User: The target is the Coenzyme Q-binding protein COQ10 START domain-containing protein from Helotiales.

Target sequence: MALYPPTTSPHTSPSSPVTSSLVPPIPVPTHGSKGTFAVLSKAIIPATPIEVLTLIRDTNTWPLWNTFCPACVISPRKTPIPKCGDLETGKEGWLELGSEATIDVHMEGDGLVEGSTRSRTQGLVVTRLEKIGEDGRKAFRIAWKGVGYSHWQLHSERVMEMVEVEGGGTDYVCWETFGGMLGSVVKMMVGAQLVDRFGDYSRDLREHFEKAKKGVET

Starting binder: HPPTAREEFDQLLQALKDAVPLSPSHLARIQELKEEAHAAYLALAEAIGSGPDEEAAAARLALLRRHQRKFVKKVQPYLKKELRRERRRARQ

In silico complex, binder last:
């Protein structure tokens, strides 16, 4: 079942196949319905939901496509990897439910620029990895929360949903809700950058699969 | 153990530094504002200190959160100055 309320969904169109915006807080698994703001990005991706989920999970691929967050280091686990229904688990470098990781964040969108040194480090924990679709419709969710701060100070959680569309693509929806005492400061200082970077992330996913289709045409 | 009031103010400043870019001069001013807010809390927290342990602890926590919010509000003008500087640089 999707967490994403229909009334807060911005629409994509042929002339705007990727959208990204600041919106009121959207519910997230760990922090509920409270927060200060969210960044919401959507895209239609020419790939199946499981293919999109796989690209996101396989952090080994991130340096090839991810201009926002080109690197991820997953910490050694202290607990067994839980089963997640029929989803493949245990592959080296893949994000799993409960994975603890550190990502490099390039707020200038220069993650793939050779010699780039301006990045920040953000810890995360994967909080959801699940099938959400009903019978006959493929849909998946992955979510992770930011770590390193007390909930009252600053909290965030990103949710990504990949839903099969008629005709074989994916309706990709991503939001991250920010809250805590510093939520309004984050919105003021970097809200516009976050909108741009979440849009870039969505576009990078879409373009990865567009290139893959082009490469097969011979 | 639970963090001290000083540790909580330090953690709040660290969270701010991690979340947003800050010039060295604005960071120095924000550090001064942090120390002022912490000192103001301590002065008032001593006045609360008698009473039932549970009630006094709750009152001190509420006071601490109030001063932490005041600190965050006082930081915002410096952040707005940083935004204006960033916008000037981007308009080359």
């Amino acid at each position: 079942m999707a967490l994403y309320p229909p009334t807060t969904s911005p629409h994509t169109s042929p002339s705007s196949p990727v959208t990204s915006s600041l919106v009121p807080p959207i519910p997230v698994p760990t922090h509920g319905s409270k927060g200060t703001f969210a960044v919401l990005s959507k895209a239609i991706i020419p790939a199946t939901p499981i293919e999109v989920l796989t690209l996101i999970r396989d952090t080994n691929t991130w340096p090839l496509w991810n201009t926002f967050c080109p690197a991820c280091v997953i910490s050694p686990r202290k607990t067994p990897i839980p089963k997640c229904g029929d989803l493949e688990t245990g592959k080296e470098g893949w994000l799993e439910l409960g994975s603890e990781a550190t990502i490099d964040v390039h707020m200038e969108g220069d993650g793939l620029v050779e010699g780039s040194t301006r990045s920040r480090t953000q810890g995360l924990v994967v909080t959801r990895l699940e099938k959400i679709g009903e019978d006959g419709r493929k849909a998946f969710r992955i979510a992770w929360k930011g770590v390193g701060y007390s909930h009252w100070q600053l909290h965030s959680e990103r949710v990504m949903e990949m839903v099969e569309v008629e005709g074989g693509g994916t309706d990709y929806v991503c939001w991250e809700t920010f809250g805590g005492m510093l939520g309004s400061v984050v919105k003021m200082m970097v809200g516009a950058q976050l909108v741009d970077r979440f849009g870039d992330y969505s576009r990078d996913l879409r373009e990865h699969f567009e290139k893959a289709k082009k490469g097969v045409e011979t | 153990h639970p963090p001290t009031a000083r540790e909580e103010f330090d953690q709040l400043l660290q969270a701010l530094k991690d979340a947003v870019p800050l010039s060295p001069s604005h960071l120095a001013r924000i550090q001064e504002l942090k120390e002022e807010a912490h000192a103001a809390y301590l002065a008032l927290a001593e006045a609360i200190g008698s009473g039932p342990d549970e009630e006094a602890a709750a009152a001190r926590l509420a006071l601490l959160r109030r001063h932490q919010r005041k600190f965050v509000k006082k930081v915002q003008p410096y952040l707005k100055k940083e935004l204006r500087r960033e916008r000037r640089r981007a308009r080359q």

Reply: All structures and binding effects here are computed predictions, not experimental measurements.

User: Does Leu12Phe + Arg65Ala in the binder improve or worsen binding?

Reply: It greatly worsens predicted binding. Originally, Leu12 in helix 1 packs against target Gln153 and Leu182, and Arg65 in helix 3 against target Trp152. This candidate has no reliable pose. Phenylalanine may crowd its site, while alanine has little reach, but either swap could be responsible.

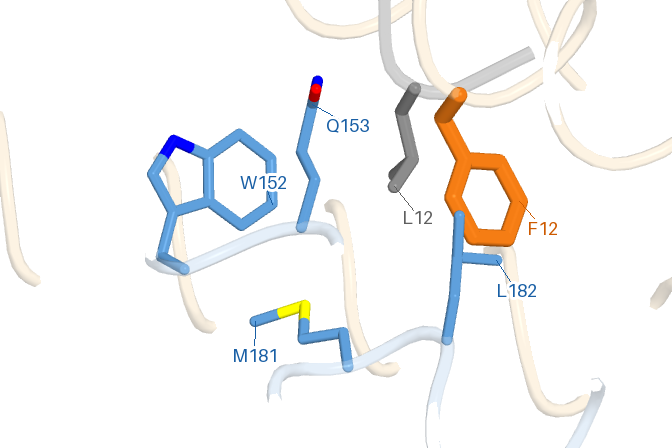
Leu12Phe near target Trp152, Gln153, Met181 and Leu182, with the old side chain gray, the new one orange and target residues blue. The close-ups each come from a single predicted structure, whose polar contacts are dashed; only those that persist from model to model count as bonds in the text.

User: What is the expected outcome of Pro24Gly + Leu44Glu?

Reply: Likely improved, making this the running best. Neither helix 2 position touches the target consistently, before or after, so contacts don't explain the gain.

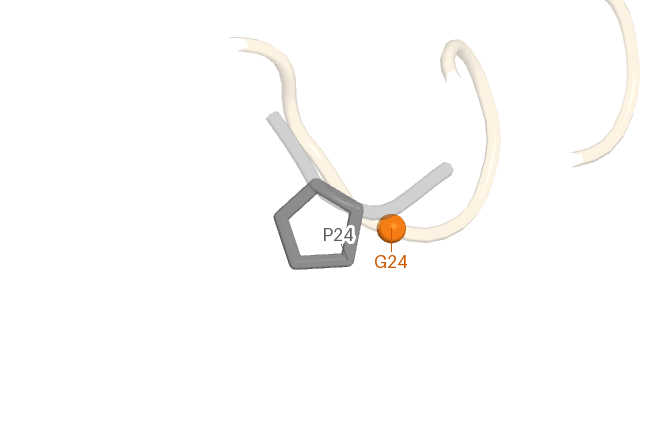
Pro24Gly, with the old binder laid onto the new pose and no target residue close enough to draw.

User: Would the binder do better or worse after Arg65Ala + Leu79Ala?

Reply: Far worse, by prediction. Position 65 loses target Trp152 and only grazes Met181. In helix 3, Leu79 covers target Val185, Met188 and Met189, whereas alanine reaches just Met189. Binder Gln68 and Gln76 also lose contacts. New hydrogen bonds from binder Glu8 to target Gln153 apparently cannot replace the lost packing.

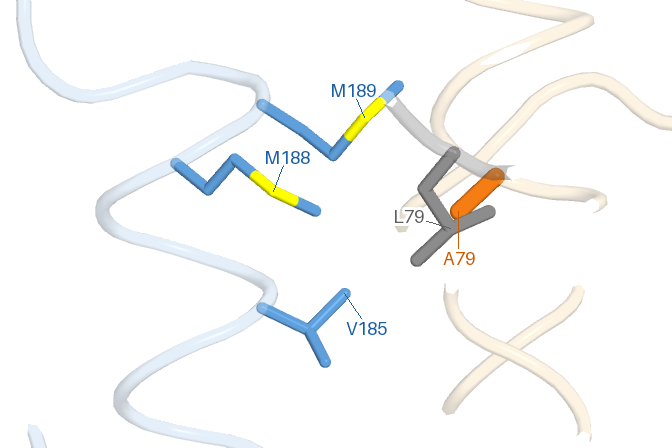
Leu79Ala beside target Val185, Met188 and Met189.

User: Does Leu79Ile + Leu83Phe help or hurt?

Reply: It hurts predicted binding. Ile79 keeps leucine's three partners, and Phe83 packs against target Met189 where leucine only brushed Met188 and Met189. Target Met181 trades binder Val72 for Leu12 and Arg65. These shifts don't clearly explain the decline.

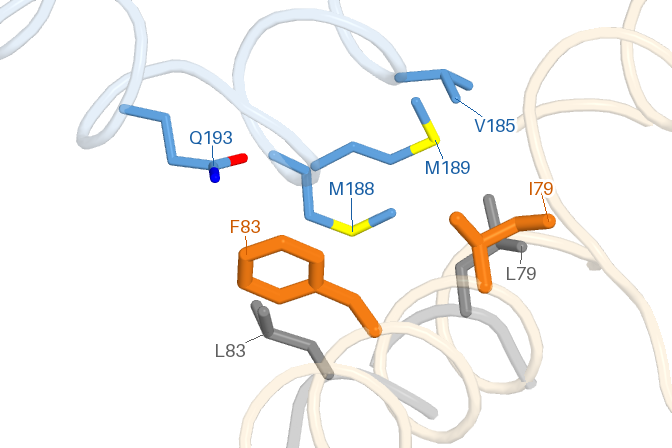
Leu79Ile + Leu83Phe with target Val185, Met188, Met189 and Gln193.

User: How should Glu8Leu + Leu12Glu compare with the running best?

Reply: Likely severely impaired, with no dependable pose. Glu8 in helix 1 only skims target Trp152 and Gln153, while Leu12 rests on target Leu182. Putting a charge against that nonpolar side chain is a plausible cost, though Glu8Leu may contribute.

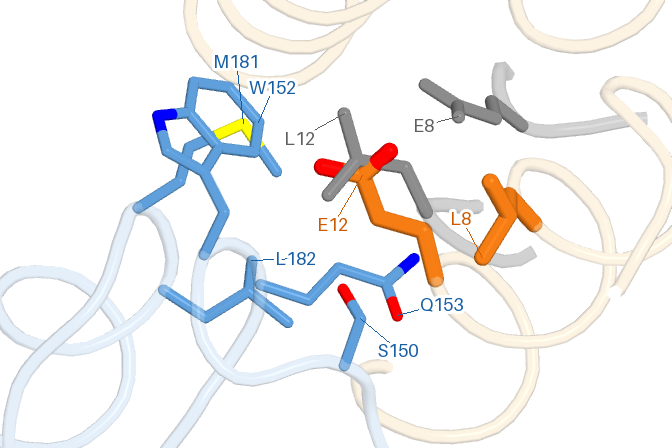
Glu8Leu + Leu12Glu near target Ser150, Trp152, Gln153, Met181 and Leu182.

User: Is binding better or worse after Ala15Tyr + Val72Asn?

Reply: Much worse, the predictions say. Ala15 in helix 1 sits against target Tyr149, and Val72 in helix 3 against target Met181 and Leu182. The candidate's placement is uncertain. Tyrosine may be too large, or asparagine too polar for its greasy neighbors.

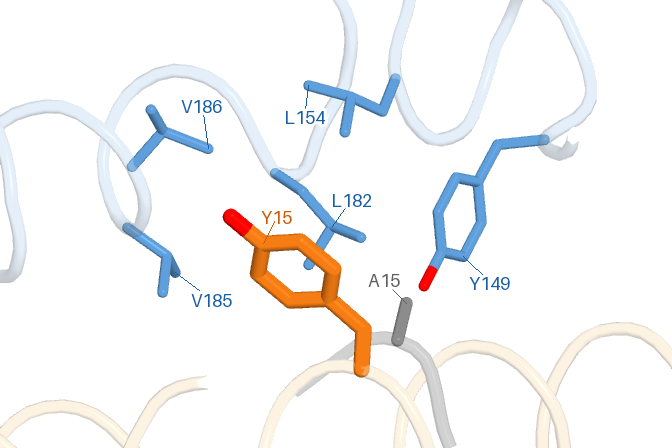
Ala15Tyr among target Tyr149, Leu154, Leu182, Val185 and Val186.

User: Does Glu8Gln + Leu83Arg improve or worsen binding?

Reply: Neither; it is predicted to be neutral. Gln8 grazes target Trp152 and Gln153 as glutamate does. Arg83, late in helix 3, turns a faint contact into packing on target Met189 and a hydrogen bond to the Met188 backbone. Without a gain, neither swap is kept.

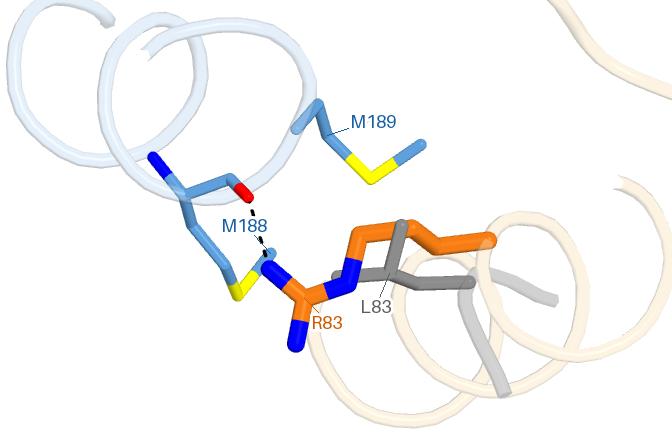
Leu83Arg beside target Met188 and Met189.

User: What outcome is expected for Leu12Lys + Leu79Tyr?

Reply: Likely much weaker binding, and no trustworthy pose. Leu12 normally meets target Leu182, and Leu79 meets target Val185, Met188 and Met189. Lysine's charge and tyrosine's bulk could each disrupt these hydrophobic fits.

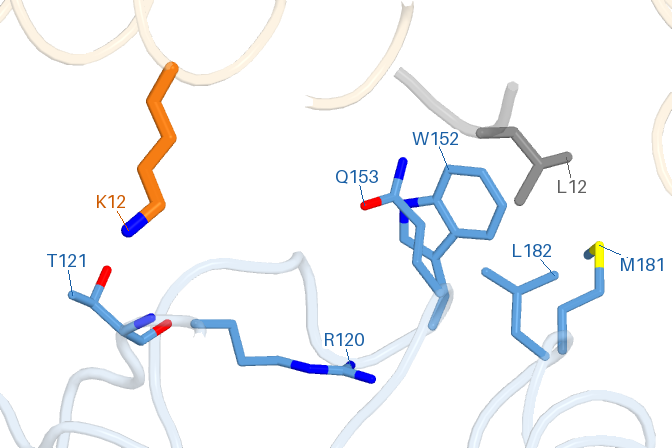
Leu12Lys laid onto the earlier design's pose, near target Arg120, Thr121, Trp152, Gln153, Met181 and Leu182.

User: Would it bind better or worse with Asp18Ala + Arg69Pro?

Reply: Far worse, as modelled. In helix 1, Asp18 hydrogen-bonds to target Tyr149; alanine loses that and makes a backbone hydrogen bond with target Arg120. Pro69 still touches target Met181, but proline may distort helix 3, where Val72 loses target Met181 and Leu79 loses Met188. Binder Glu86 gains a salt bridge to target Arg118, although binder Arg89 brings a like charge nearby.

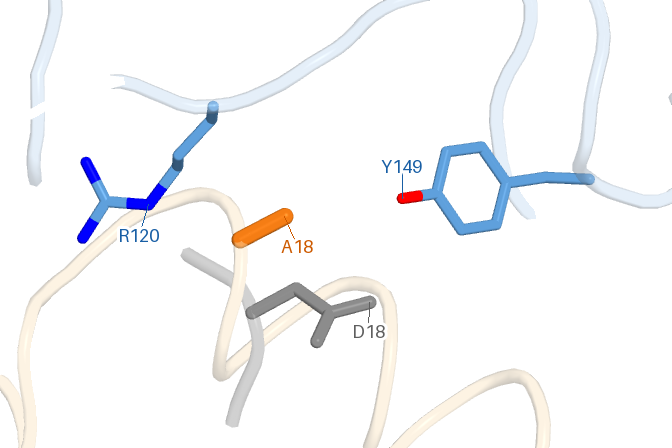
Asp18Ala with target Arg120 and Tyr149.

User: Does Gln68Arg + Lys80Arg strengthen or weaken binding?

Reply: It sharply weakens predicted binding, leaving the pose unresolved. In helix 3, Gln68 lies against target Trp152 and Met181, and Lys80 against target Met188. Arginine's broad charged tip may fit poorly at either site.

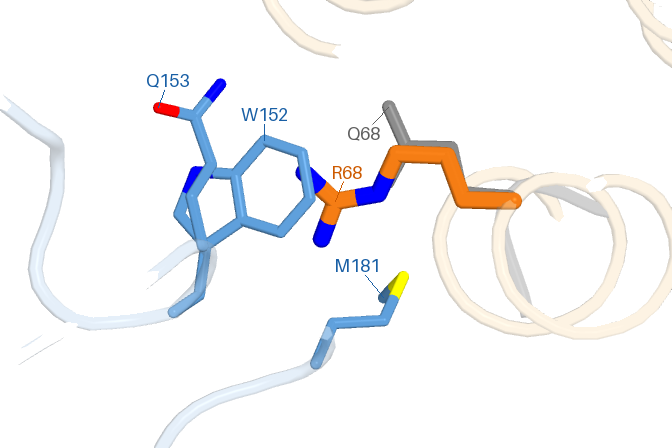
Gln68Arg laid onto the earlier design's pose, beside target Trp152, Gln153 and Met181.

User: What is the forecast for Glu8Tyr + Arg65Trp?

Reply: Likely heavily impaired, with no credible pose. Glu8 lightly touches target Trp152, and Arg65 packs against it. Two large rings may crowd that spot, or the binder may miss arginine's long, flexible chain, which alanine also lacks.

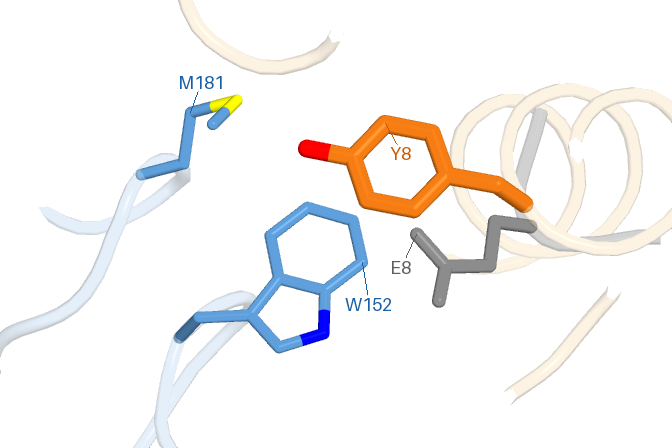
Glu8Tyr laid onto the earlier design's pose, near target Trp152 and Met181.

User: Better or worse after Asp18Glu + Leu79Arg?

Reply: Much worse in the prediction, which finds no convincing pose. Glutamate's extra length could upset Asp18's hydrogen bond to target Tyr149, while arginine brings charge to Leu79's nonpolar patch of target Val185, Met188 and Met189.

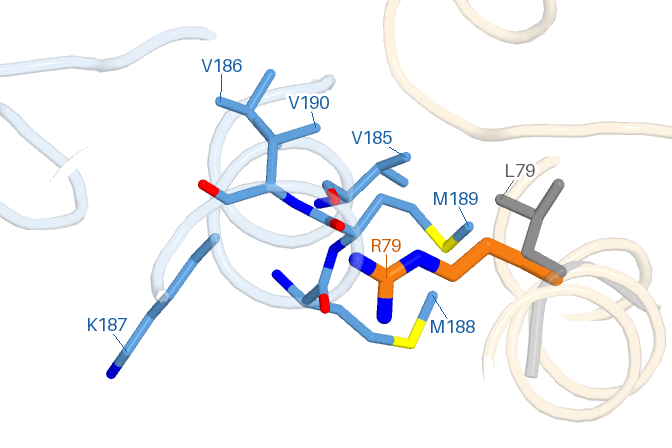
Leu79Arg laid onto the earlier design's pose, with target Val185, Val186, Lys187, Met188, Met189 and Val190.

User: Does Leu12Ile + Gln68Asn improve or worsen things?

Reply: It worsens predicted binding considerably. Ile12 leaves target Leu182 for Gln153 and Met181, while Asn68 keeps target Trp152 and Met181. Binder Glu8 gains a hydrogen bond to target Trp152, and binder Gln76 loses target Met188. Leucine's shape may matter beyond its hydrophobicity, though the shorter Asn68 could share the blame.

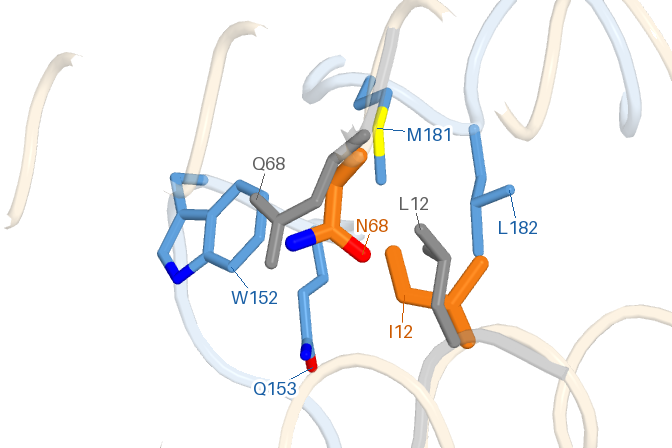
Leu12Ile + Gln68Asn with target Trp152, Gln153, Met181 and Leu182.

User: How is Leu27Ile + Gln76Tyr expected to fare?

Reply: Likely improved, so it becomes the running best. Position 27 in helix 2 has no persistent target contact either way. In helix 3, Tyr76 retains glutamine's packing on target Met188 and adds a hydrogen bond to Ser184, though binder Lys80 loses target Met188. A ring suits methionine and a hydroxyl suits serine, which may explain the gain, but Tyr76 isn't tested alone.

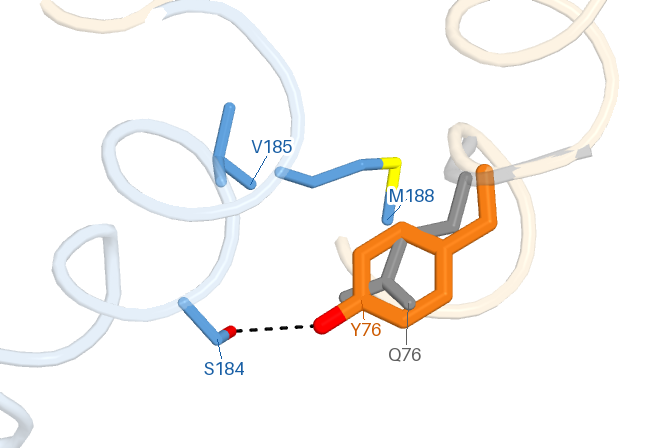
Gln76Tyr beside target Ser184, Val185 and Met188.

User: Would binding be better or worse after Ser23Thr + Lys81Arg?

Reply: Better, by prediction, and both swaps join the running best. Neither loop position 23 nor helix 3 position 81 holds a target contact, before or after. Binder Val20 gains target Val186 and Val190, and binder Leu12 gains target Gln153. Meanwhile, binder Glu8 loses target Trp152, and binder Leu79 loses target Val185 and Met188. Any benefit seems indirect.

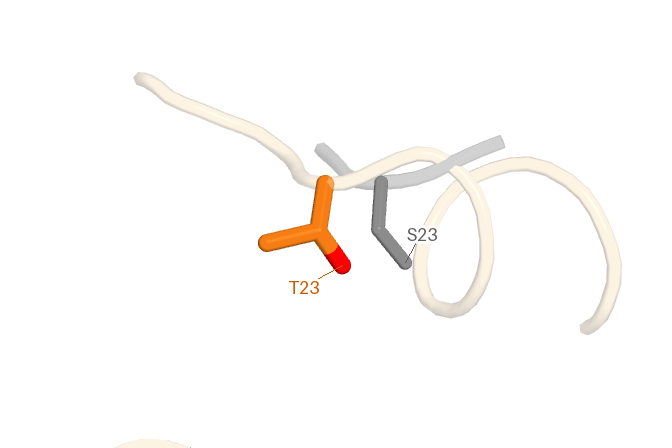
Ser23Thr, with no target residue close enough to draw.

User: Does Leu83Arg + Gln92Arg help or hurt?

Reply: Neither; predicted binding is similar, so the running best stands. Arg83 keeps leucine's contact with target Met189 and again hydrogen-bonds to the Met188 backbone. Terminal position 92 has no lasting target contact either way. Perhaps solvent competes for the new bond, leaving little net benefit.

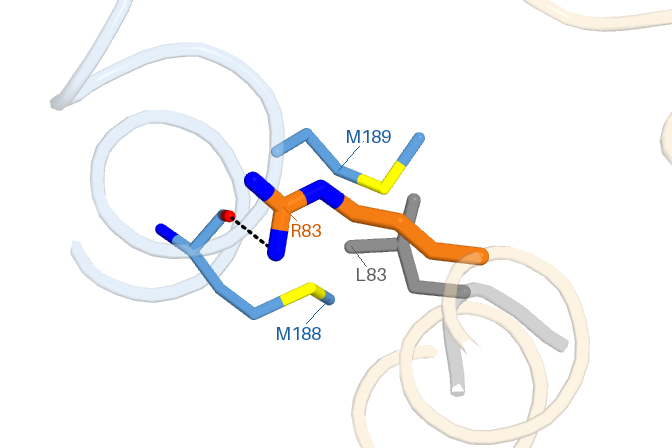
Leu83Arg next to target Met188 and Met189.

User: What is the expected result of Ala19Phe + Leu22Gly?

Reply: Likely impaired. Ala19 in helix 1 brushes target Arg120, Leu154, Val186 and Val190; phenylalanine packs on target Arg120, Tyr149 and Leu154. Gly22 gives up the loop's light touch on target Met189. Binder Glu8 and Leu79 regain contacts, but binder Asp18 stops packing on target Tyr149, and binder Val20 loses target Val186 and Val190. The ring may displace its neighbors, or glycine may loosen the loop.

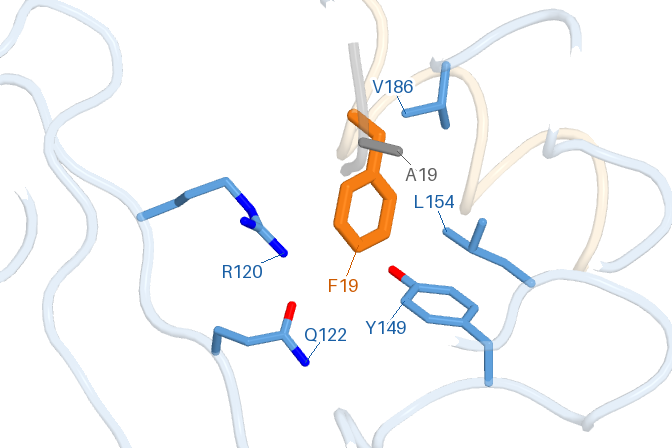
Ala19Phe among target Arg120, Gln122, Tyr149, Leu154 and Val186.

User: Which design is best overall, and what does this target want?

Reply: The best carries Ser23Thr + Pro24Gly + Leu27Ile + Leu44Glu + Gln76Tyr + Lys81Arg. It is predicted to bind far better than the start, with a confidently modelled interface.

Final binder: HPPTAREEFDQLLQALKDAVPLTGSHIARIQELKEEAHAAYLAEAEAIGSGPDEEAAAARLALLRRHQRKFVKKVYPYLKRELRRERRRARQ

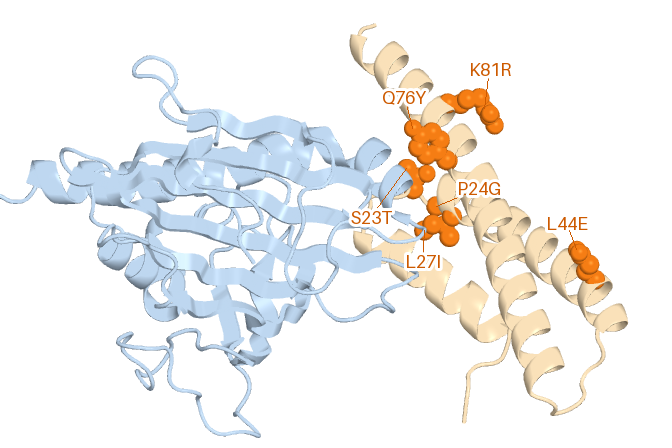
The whole final complex, with the target pale blue, the binder pale orange and side chains that differ from the start as orange spheres.

The predictions favor nonpolar side chains along the target's stretch from Met181 to Val190. Binder Leu12, Leu16 and Val72 meet target Leu182, binder Val20 and Pro21 meet target Val190, and binder Val20, Leu79 and Leu83 meet target Met189. Tyrosine suits binder position 76, where it finally packs on target Ser184, Val185 and Met188, with binder Lys80 back on Met188.

Beside target Tyr149, they favor the binder's small Ala15 and hydrogen-bonding Asp18. Around target Trp152 and Met181, they favor keeping the long polar side chains of binder Arg65, Gln68 and Arg69. Binder position 83 tolerates arginine, and swaps away from the interface can help.

Because swaps come in pairs, individual blame is uncertain. Still, the predictions argue against replacing binder Leu12 or Leu79, even with isoleucine, and against rings at binder positions 15 or 19, a polar residue at 72, or proline at 69.